Designing a minibinder against an Actinomycetes antitoxin

Target, an antitoxin from Actinomycetes: MDTYPITEARNKLGALARQVSAEQKHIALSDRGQTMAVLISPAELEELEYHRAAAEYLARKARGETGPAVPHDEARRRVLGEAS

Starting minibinder: SELVLAIKIAKKFKKLSKKKQKKFYKKVEKALEEKAEKEGKPISDKTDEGDIGGFPDSEPAIFLLQMLLNNEFDEIDLEEDLDIIDEIEDED

Predicted complex (target, then binder):
């Protein structure tokens, strides 16, 4: 994973962002030798969000902590966006 | 695995037009009804008995993902759903 000091990254942020988006790579930003953040593409973030949502749902279901049930007609509306 | 297939289906669903999303959801809904009948657990349209799953604030595609996971679709079922959404995606 490529790492840039935050001060250097500030001067080339647009180029780093385009590189991350085009190549699906991770770029770490460091301050005083400590990684503070990692740049990722929107596509990879979306993938992580789907995996996280699935894992959190399955974990809560296994513990019996899914919360209030959603009636089938309400679920249809949420998926299809038919009645806000 | 079921997880990988379910995520792939949800991502494709998000990219569909509203018309195609409705068409795909109707097919999933039919599959859910058939599965519920085989298991002797009919789905209620108007009560929160027969929980189909999902968090209230989820985006439509994420809610669909949670539904697929909640209702125990196996890999064969999900592969069929993937074929169906691919066919719908290719419609003119």
């Amino acid at each position: 994973m490529d790492t840039y000091p935050i001060t250097e990254a500030r001067n080339k942020l647009g180029a780093l962002a385009r590189q991350v988006s085009a190549e699906q790579k991770h770029i770490a930003l460091s301050d005083r030798g400590q990684t503070m953040a990692v740049l990722i593409s929107p596509a990879e973030l979306e993938e992580l969000e789907y995996h996280r949502a699935a894992a959190e749902y399955l974990a809560r279901k296994a513990r019996g902590e899914t919360g209030p049930a959603v009636p089938h007609d309400e679920a249809r509306r949420r998926v299809l966006g038919e009645a806000s | 695995s079921e997880l990988v297939l379910a995520i792939k289906i949800a991502k494709k669903f998000k990219k569909l037009s509203k018309k195609k999303q409705k068409k795909f959801y109707k097919k999933v809904e039919k599959a859910l009804e058939e599965k519920a009948e085989k298991e002797g657990k009919p789905i209620s349209d108007k009560t929160d008995e027969g929980d189909i799953g999902g968090f209230p604030d989820s985006e439509p595609a994420i809610f669909l993902l949670q539904m697929l996971l909640n209702n125990e679709f196996d890999e064969i079922d999900l592969e069929e759903d993937l074929d169906i959404i691919d066919e719908i995606e290719d419609e003119d």

All structures and binding outcomes here were predicted by computation, and none was measured.

1. Think of A10G+D51S as a neutral edit for predicted binding. In the binder's first helix, Gly10 gave up alanine's contact with target Tyr50. In the loop, Asp51 had rested against target Ala69, whereas Ser51 only grazed target Tyr57 and Arg60 in a shifted pose. Neither old contact seemed essential, and the starting design remained the incumbent, the best so far.

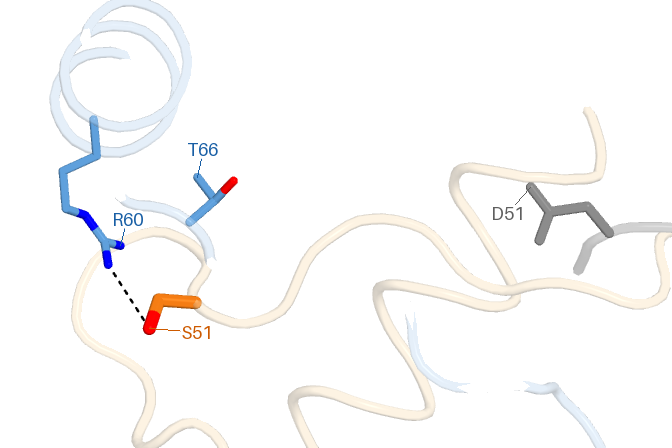
D51S near target Arg60 and Thr66, with the old side chain gray, the new one orange and target residues blue, as in all close-ups. Here and below, any dashes link polar atoms that lie close in one sampled model; the discussion ignores those that don't recur across predictions.

2. In silico, I7F+A61F lowered affinity for the target. Binder Ile7 in helix 1 had lain against target Tyr50 and His51, and Ala61 in helix 3 had brushed the same tyrosine. The variant could not be placed reliably, perhaps because two added rings crowded this patch. It was discarded.

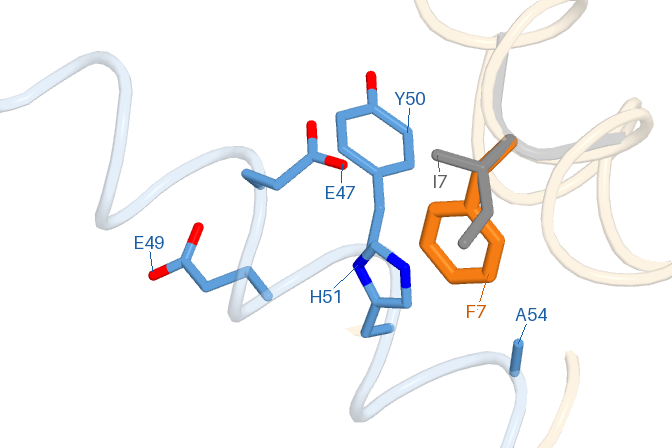
I7F with target Glu47, Glu49, Tyr50, His51 and Ala54.

3. A61Q+F63Y — predicted call: no real difference. Binder Gln61 reached target Tyr50 more fully than alanine had. Further along helix 3, Tyr63 kept phenylalanine's contacts with target Ala75, Arg78 and Val79, lost Val70 and added a hydrogen bond to Arg78. Both sites tolerated a polar group, but the incumbent stayed.

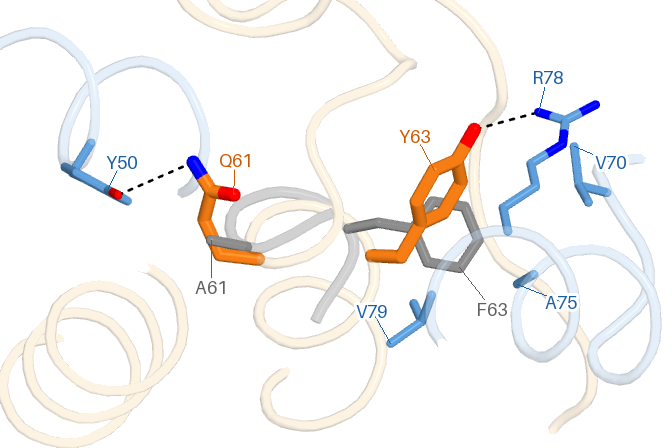
F63Y and A61Q with target Tyr50, Val70, Ala75, Arg78 and Val79.

4. The predicted effect of Q21W+D48K on binding was strongly detrimental, and the pair was dropped. Binder Gln21 in helix 2 had only skimmed target Leu80, as loop residue Asp48 had target Ala69. The variant had no dependable pose. Added bulk or the reversed charge may have been responsible, but such faint contacts did not explain so large a loss.

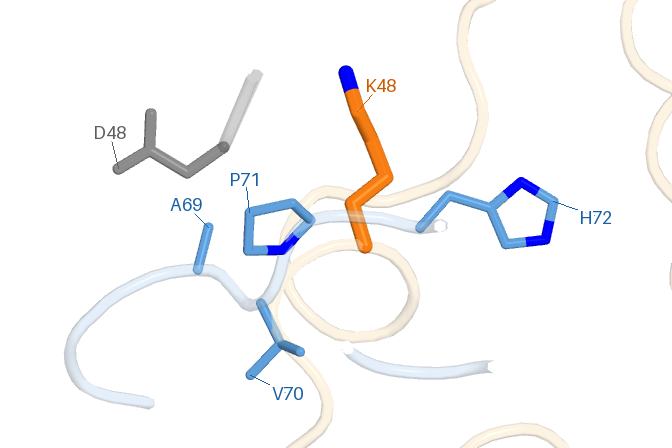
D48K with target Ala69, Val70, Pro71 and His72.

5. K11R+F63Q was worth a look, because it impaired predicted binding. Binder Lys11 in helix 1 had formed a salt bridge with target Glu47 and leaned on Tyr50, while Phe63 had covered target Val70, Ala75, Arg78 and Val79. The variant's placement was uncertain, and it was rejected. Arginine preserved the charge, so replacing a ring with a polar amide on a largely hydrophobic patch was the likelier cause.

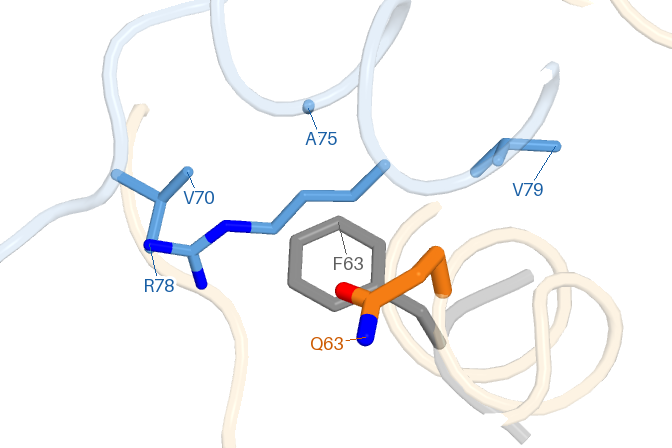
F63Q with target Val70, Ala75, Arg78 and Val79.

6. Think of E29Q+L64Q as a downgrade to predicted binding, which left the incumbent in place. Binder Glu29 in helix 2 had paired with target Arg76, and Leu64 in helix 3 had just reached target Val79. No trustworthy pose emerged. Glutamine cannot form a salt bridge and replaces leucine poorly in hydrophobic surroundings, so either edit could have hurt.

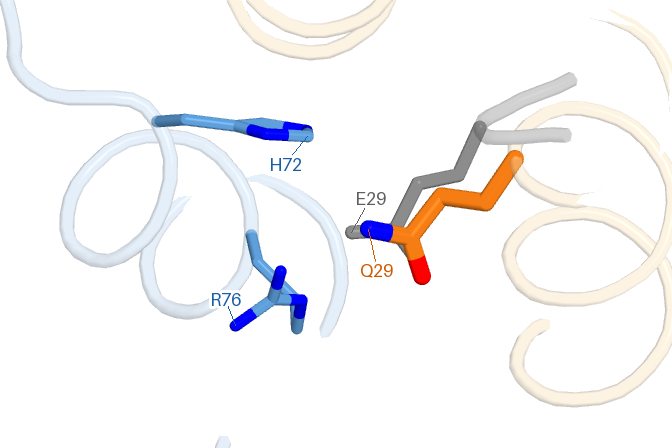
E29Q with target His72 and Arg76.

7. In silico, F13L+I43A reduced affinity and was set aside. Binder Phe13 in helix 1 had sat against target Val79, while loop residue Ile43 had no consistent target contact. The variant's position was unresolved. Both edits removed hydrophobic bulk, possibly at a cost to the interface or the binder's own fold.

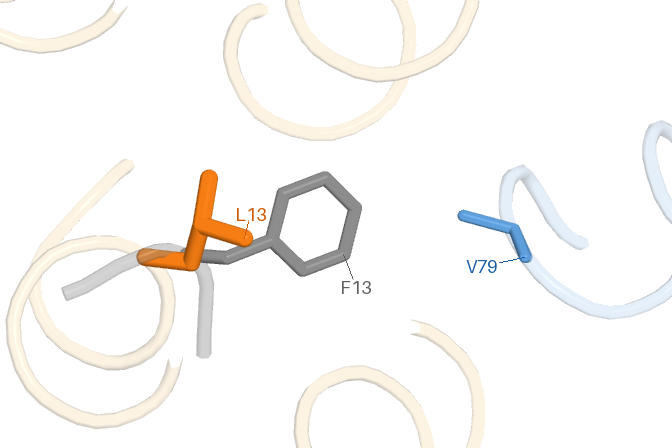
F13L with target Val79.

8. Y25F+D45E — predicted call: about the same, so the incumbent held. In binder helix 2, Phe25 met target Arg76 and Val79 as tyrosine had, suggesting that the hydroxyl was dispensable in this pose. Loop residue 45 stayed marginal, near target His72. Binder Glu59 gained a salt bridge to target Arg78 without evident benefit.

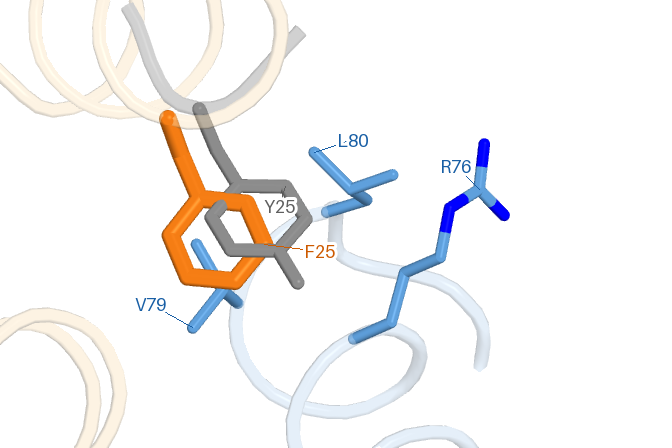
Y25F with target Arg76, Val79 and Leu80.

9. The predicted effect of D45N+F55L on binding was neutral. In the binder loop, Asn45 turned a glancing contact with target His72 into a closer fit with a hydrogen bond between backbones. Leu55 lost phenylalanine's contact with target Arg60. Gain and loss may have cancelled, and neither edit was kept.

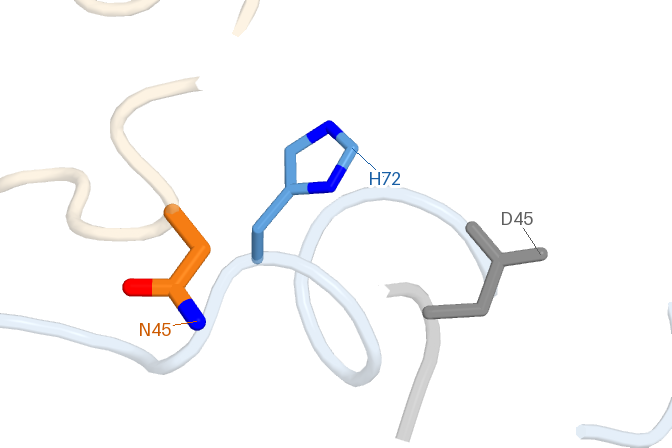
D45N with target His72.

10. D48Y+I52P was worth a look, because it improved predicted binding. Where binder Asp48 had hardly met the target, Tyr48 lay against target His72 and Ala75, hydrogen-bonded to His72 and paired backbones with Val70. Binder residue 52, now proline, left target His72 and Ala75 for Glu65 and Thr66. The pose shifted, with binder Lys46 pairing backbones with target His72 and binder Glu49 forming a salt bridge to target Lys61. The loop apparently gripped this stretch better, though the edits could not be credited separately. This became the incumbent.

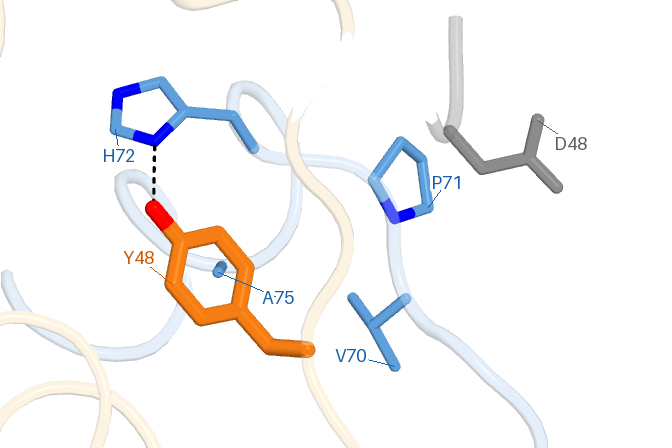
D48Y with target Val70, Pro71, His72 and Ala75.

11. Think of Y25R+F63L as a large downgrade to predicted binding. Binder Tyr25 had covered target Arg76, Val79 and Leu80, and Phe63 had covered target Val70, Ala75 and Arg78. The variant had no credible pose and was dropped. Both sites had tolerated exchanging one ring for another, so losing the rings probably mattered, and Arg25 may also have repelled target Arg76.

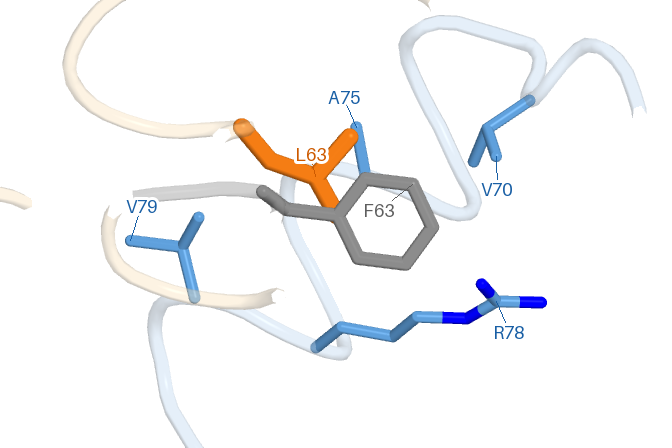
F63L with target Val70, Ala75, Arg78 and Val79.

12. In silico, K11R+K46M raised affinity and gave the next incumbent. Binder Arg11 leaned on target Tyr50 as lysine had, and Met46 kept the loop's backbone bond to target His72. These unchanged contacts did not explain the gain. The result did point to F63Q as the liability in design 5, although the background had since changed.

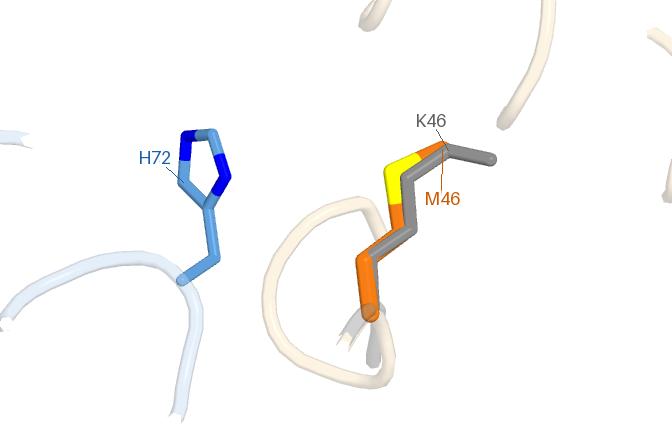
K46M with target His72.

13. G53S+P56V — predicted call: worse, and not kept. Binder Ser53 lost glycine's backbone hydrogen bond to target Arg60, while position 56 had no stable target contact before or after. Nearby, binder Glu49 lost its salt bridge to target Lys61, and binder Gly50 its backbone bond to target Pro68. Glycine permits unusual backbone angles and proline restricts them, so the edits may have disturbed the loop's shape.

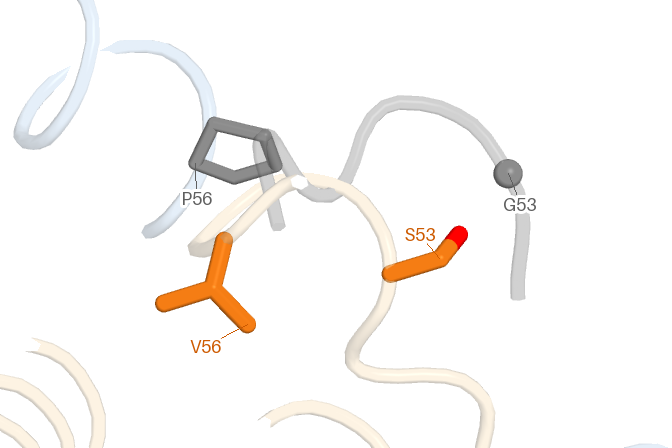
G53S and P56V, with no target residue near enough to draw.

14. The predicted effect of G50L+D81I on binding was favorable, and both were carried forward. Binder Gly50 had offered only a backbone bond to target Pro68, whereas Leu50 set a hydrophobic side chain against target Val70 and Ala75. Position 81 in binder helix 4 made no lasting target contact either way. As the pose shifted, binder Leu3 left target Ala54, Tyr57 and Leu58, while binder Ile7 and Ala10 gained target His51 and Tyr50, respectively. Leu50 was the more plausible contributor, but was not tested alone.

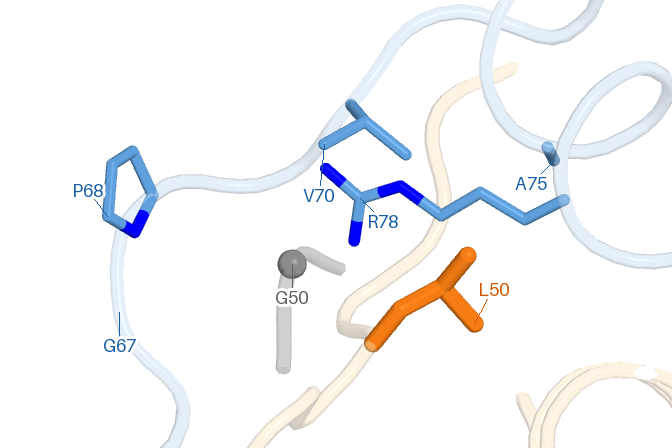
G50L with target Gly67, Pro68, Val70, Ala75 and Arg78.

15. E29V+L69F was worth a look, because it weakened predicted binding. Binder Val29 could not keep glutamate's hydrogen bond to target His72. In helix 3, Phe69 met target Tyr57 and Leu58 just as leucine had. The lost polar bond seemed the likelier cost, and the incumbent stood.

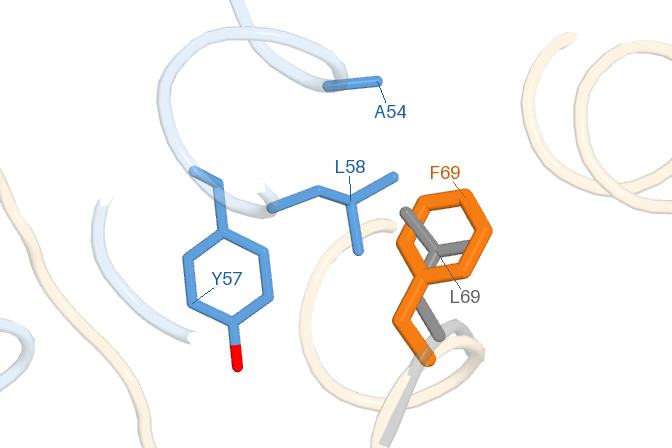
L69F with target Ala54, Tyr57 and Leu58.

16. Think of K14V+I62K as a step down in predicted binding, and it was not adopted. In binder helix 1, Val14 lost lysine's salt bridge to target Glu46. In helix 3, Lys62 lost isoleucine's contact with target Tyr50, and binder Ala10 also left that ring. Each edit plausibly mismatched its partner, putting a hydrophobic group where charge had served, or the reverse.

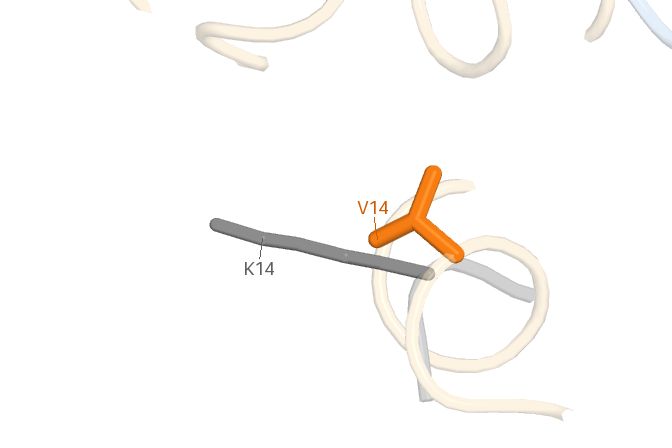
K14V, with no target residue within drawing range.

17. In silico, E59Y+M67Q left affinity about unchanged, and the incumbent remained. Binder loop residue Tyr59 lost glutamate's hydrogen bond to target Tyr50. In helix 3, Gln67 only skirted target His72, Ala75 and Val79, where methionine had rested on Ala75. These contacts appeared expendable, or were offset by new ones such as binder Glu49 against target Ala69.

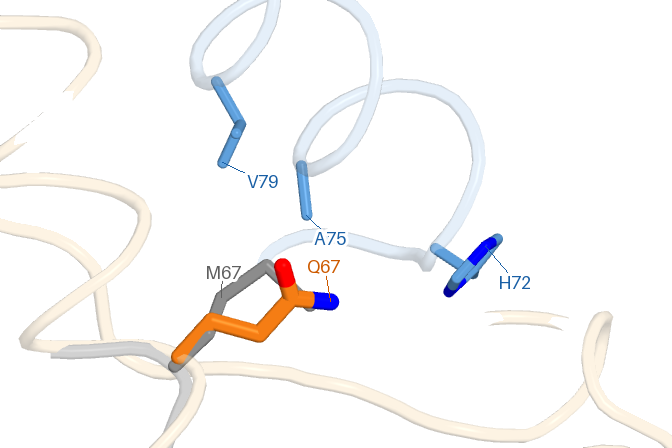
M67Q with target His72, Ala75 and Val79.

18. I7V+E49D — predicted call: better, making a new incumbent. Binder Val7 retained isoleucine's contacts with target Tyr50 and His51. Asp49 kept the backbone bond to target Tyr57 and still touched Lys61, but lost that salt bridge. Elsewhere, binder Asp51 gained a backbone hydrogen bond with target Arg78 and binder Phe55 met target Arg60, although binder Asp57 approached the like-charged target Glu56. The shorter side chains may have let the loop settle, but their own contacts did not explain the gain.

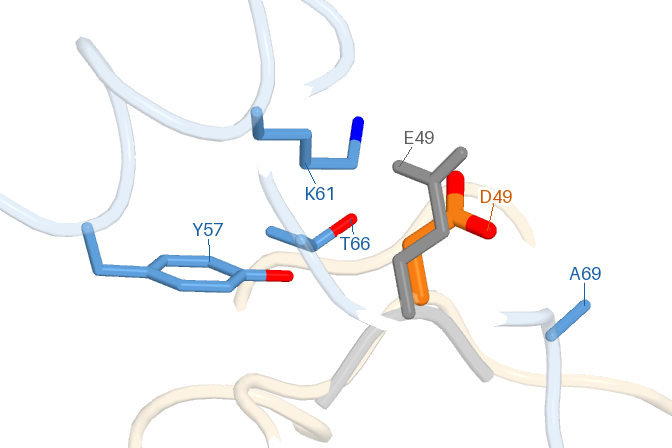
E49D with target Tyr57, Lys61, Thr66 and Ala69.

19. The predicted effect of E29T+L69M on binding was detrimental, so it was discarded. Binder Thr29 lost both the hydrogen bond to target His72 and the salt bridge to Arg76. Met69 kept target Tyr57 and Leu58 and added Ala54. Every replacement of binder Glu29 had now accompanied a loss, suggesting that its long, charged side chain mattered, though each had come with another edit.

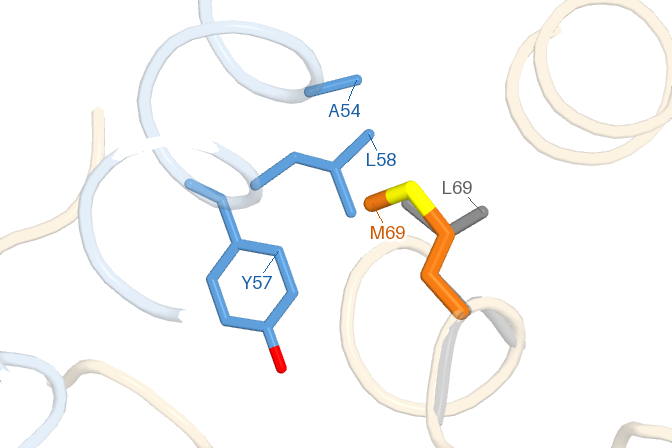
L69M with target Ala54, Tyr57 and Leu58.

Design 18 was the best overall, with a confidently modelled interface and far better predicted binding than the start. It carried I7V+K11R+K46M+D48Y+E49D+G50L+I52P+D81I.

Final minibinder: SELVLAVKIARKFKKLSKKKQKKFYKKVEKALEEKAEKEGKPISDMTYDLDPGGFPDSEPAIFLLQMLLNNEFDEIDLEEILDIIDEIEDED

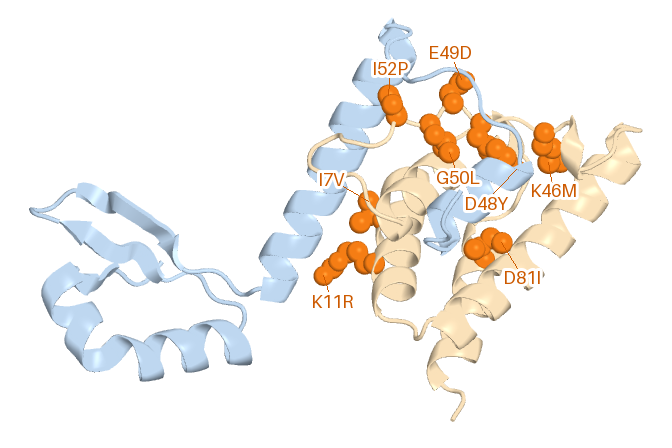
The final complex, with the target pale blue, the binder pale orange and side chains that differ from the start as orange spheres.

The predictions favor a binder that covers both of the target's contacted helices and the loop between them. Around target Tyr50, they favor modest aliphatic side chains at binder positions 7 and 62, with positive charges at 11 and 14 beside target Glu46 and Glu47. Binder Leu69 suits target Tyr57 and Leu58. Along target His72 to Leu80, they favor aromatic rings at binder positions 13, 25 and 63, and Glu29 to engage target His72 and Arg76.

Every predicted gain included an edit in the binder's loop. The favored loop pairs its backbone with target Gly67, Val70 and His72, sets Tyr48 against target His72 and Leu50 against target Val70 and Ala75, and has Met46, Asp49, Pro52, Gly53 and Pro56 alongside.

The predictions argue against adding rings at binder positions 7 and 61 together, removing those at 13, 25 or 63, replacing Glu29 or Lys14, putting lysine at 48 or 62, and replacing Gly53 and Pro56. Because edits always came in pairs, each single-position preference remains an inference.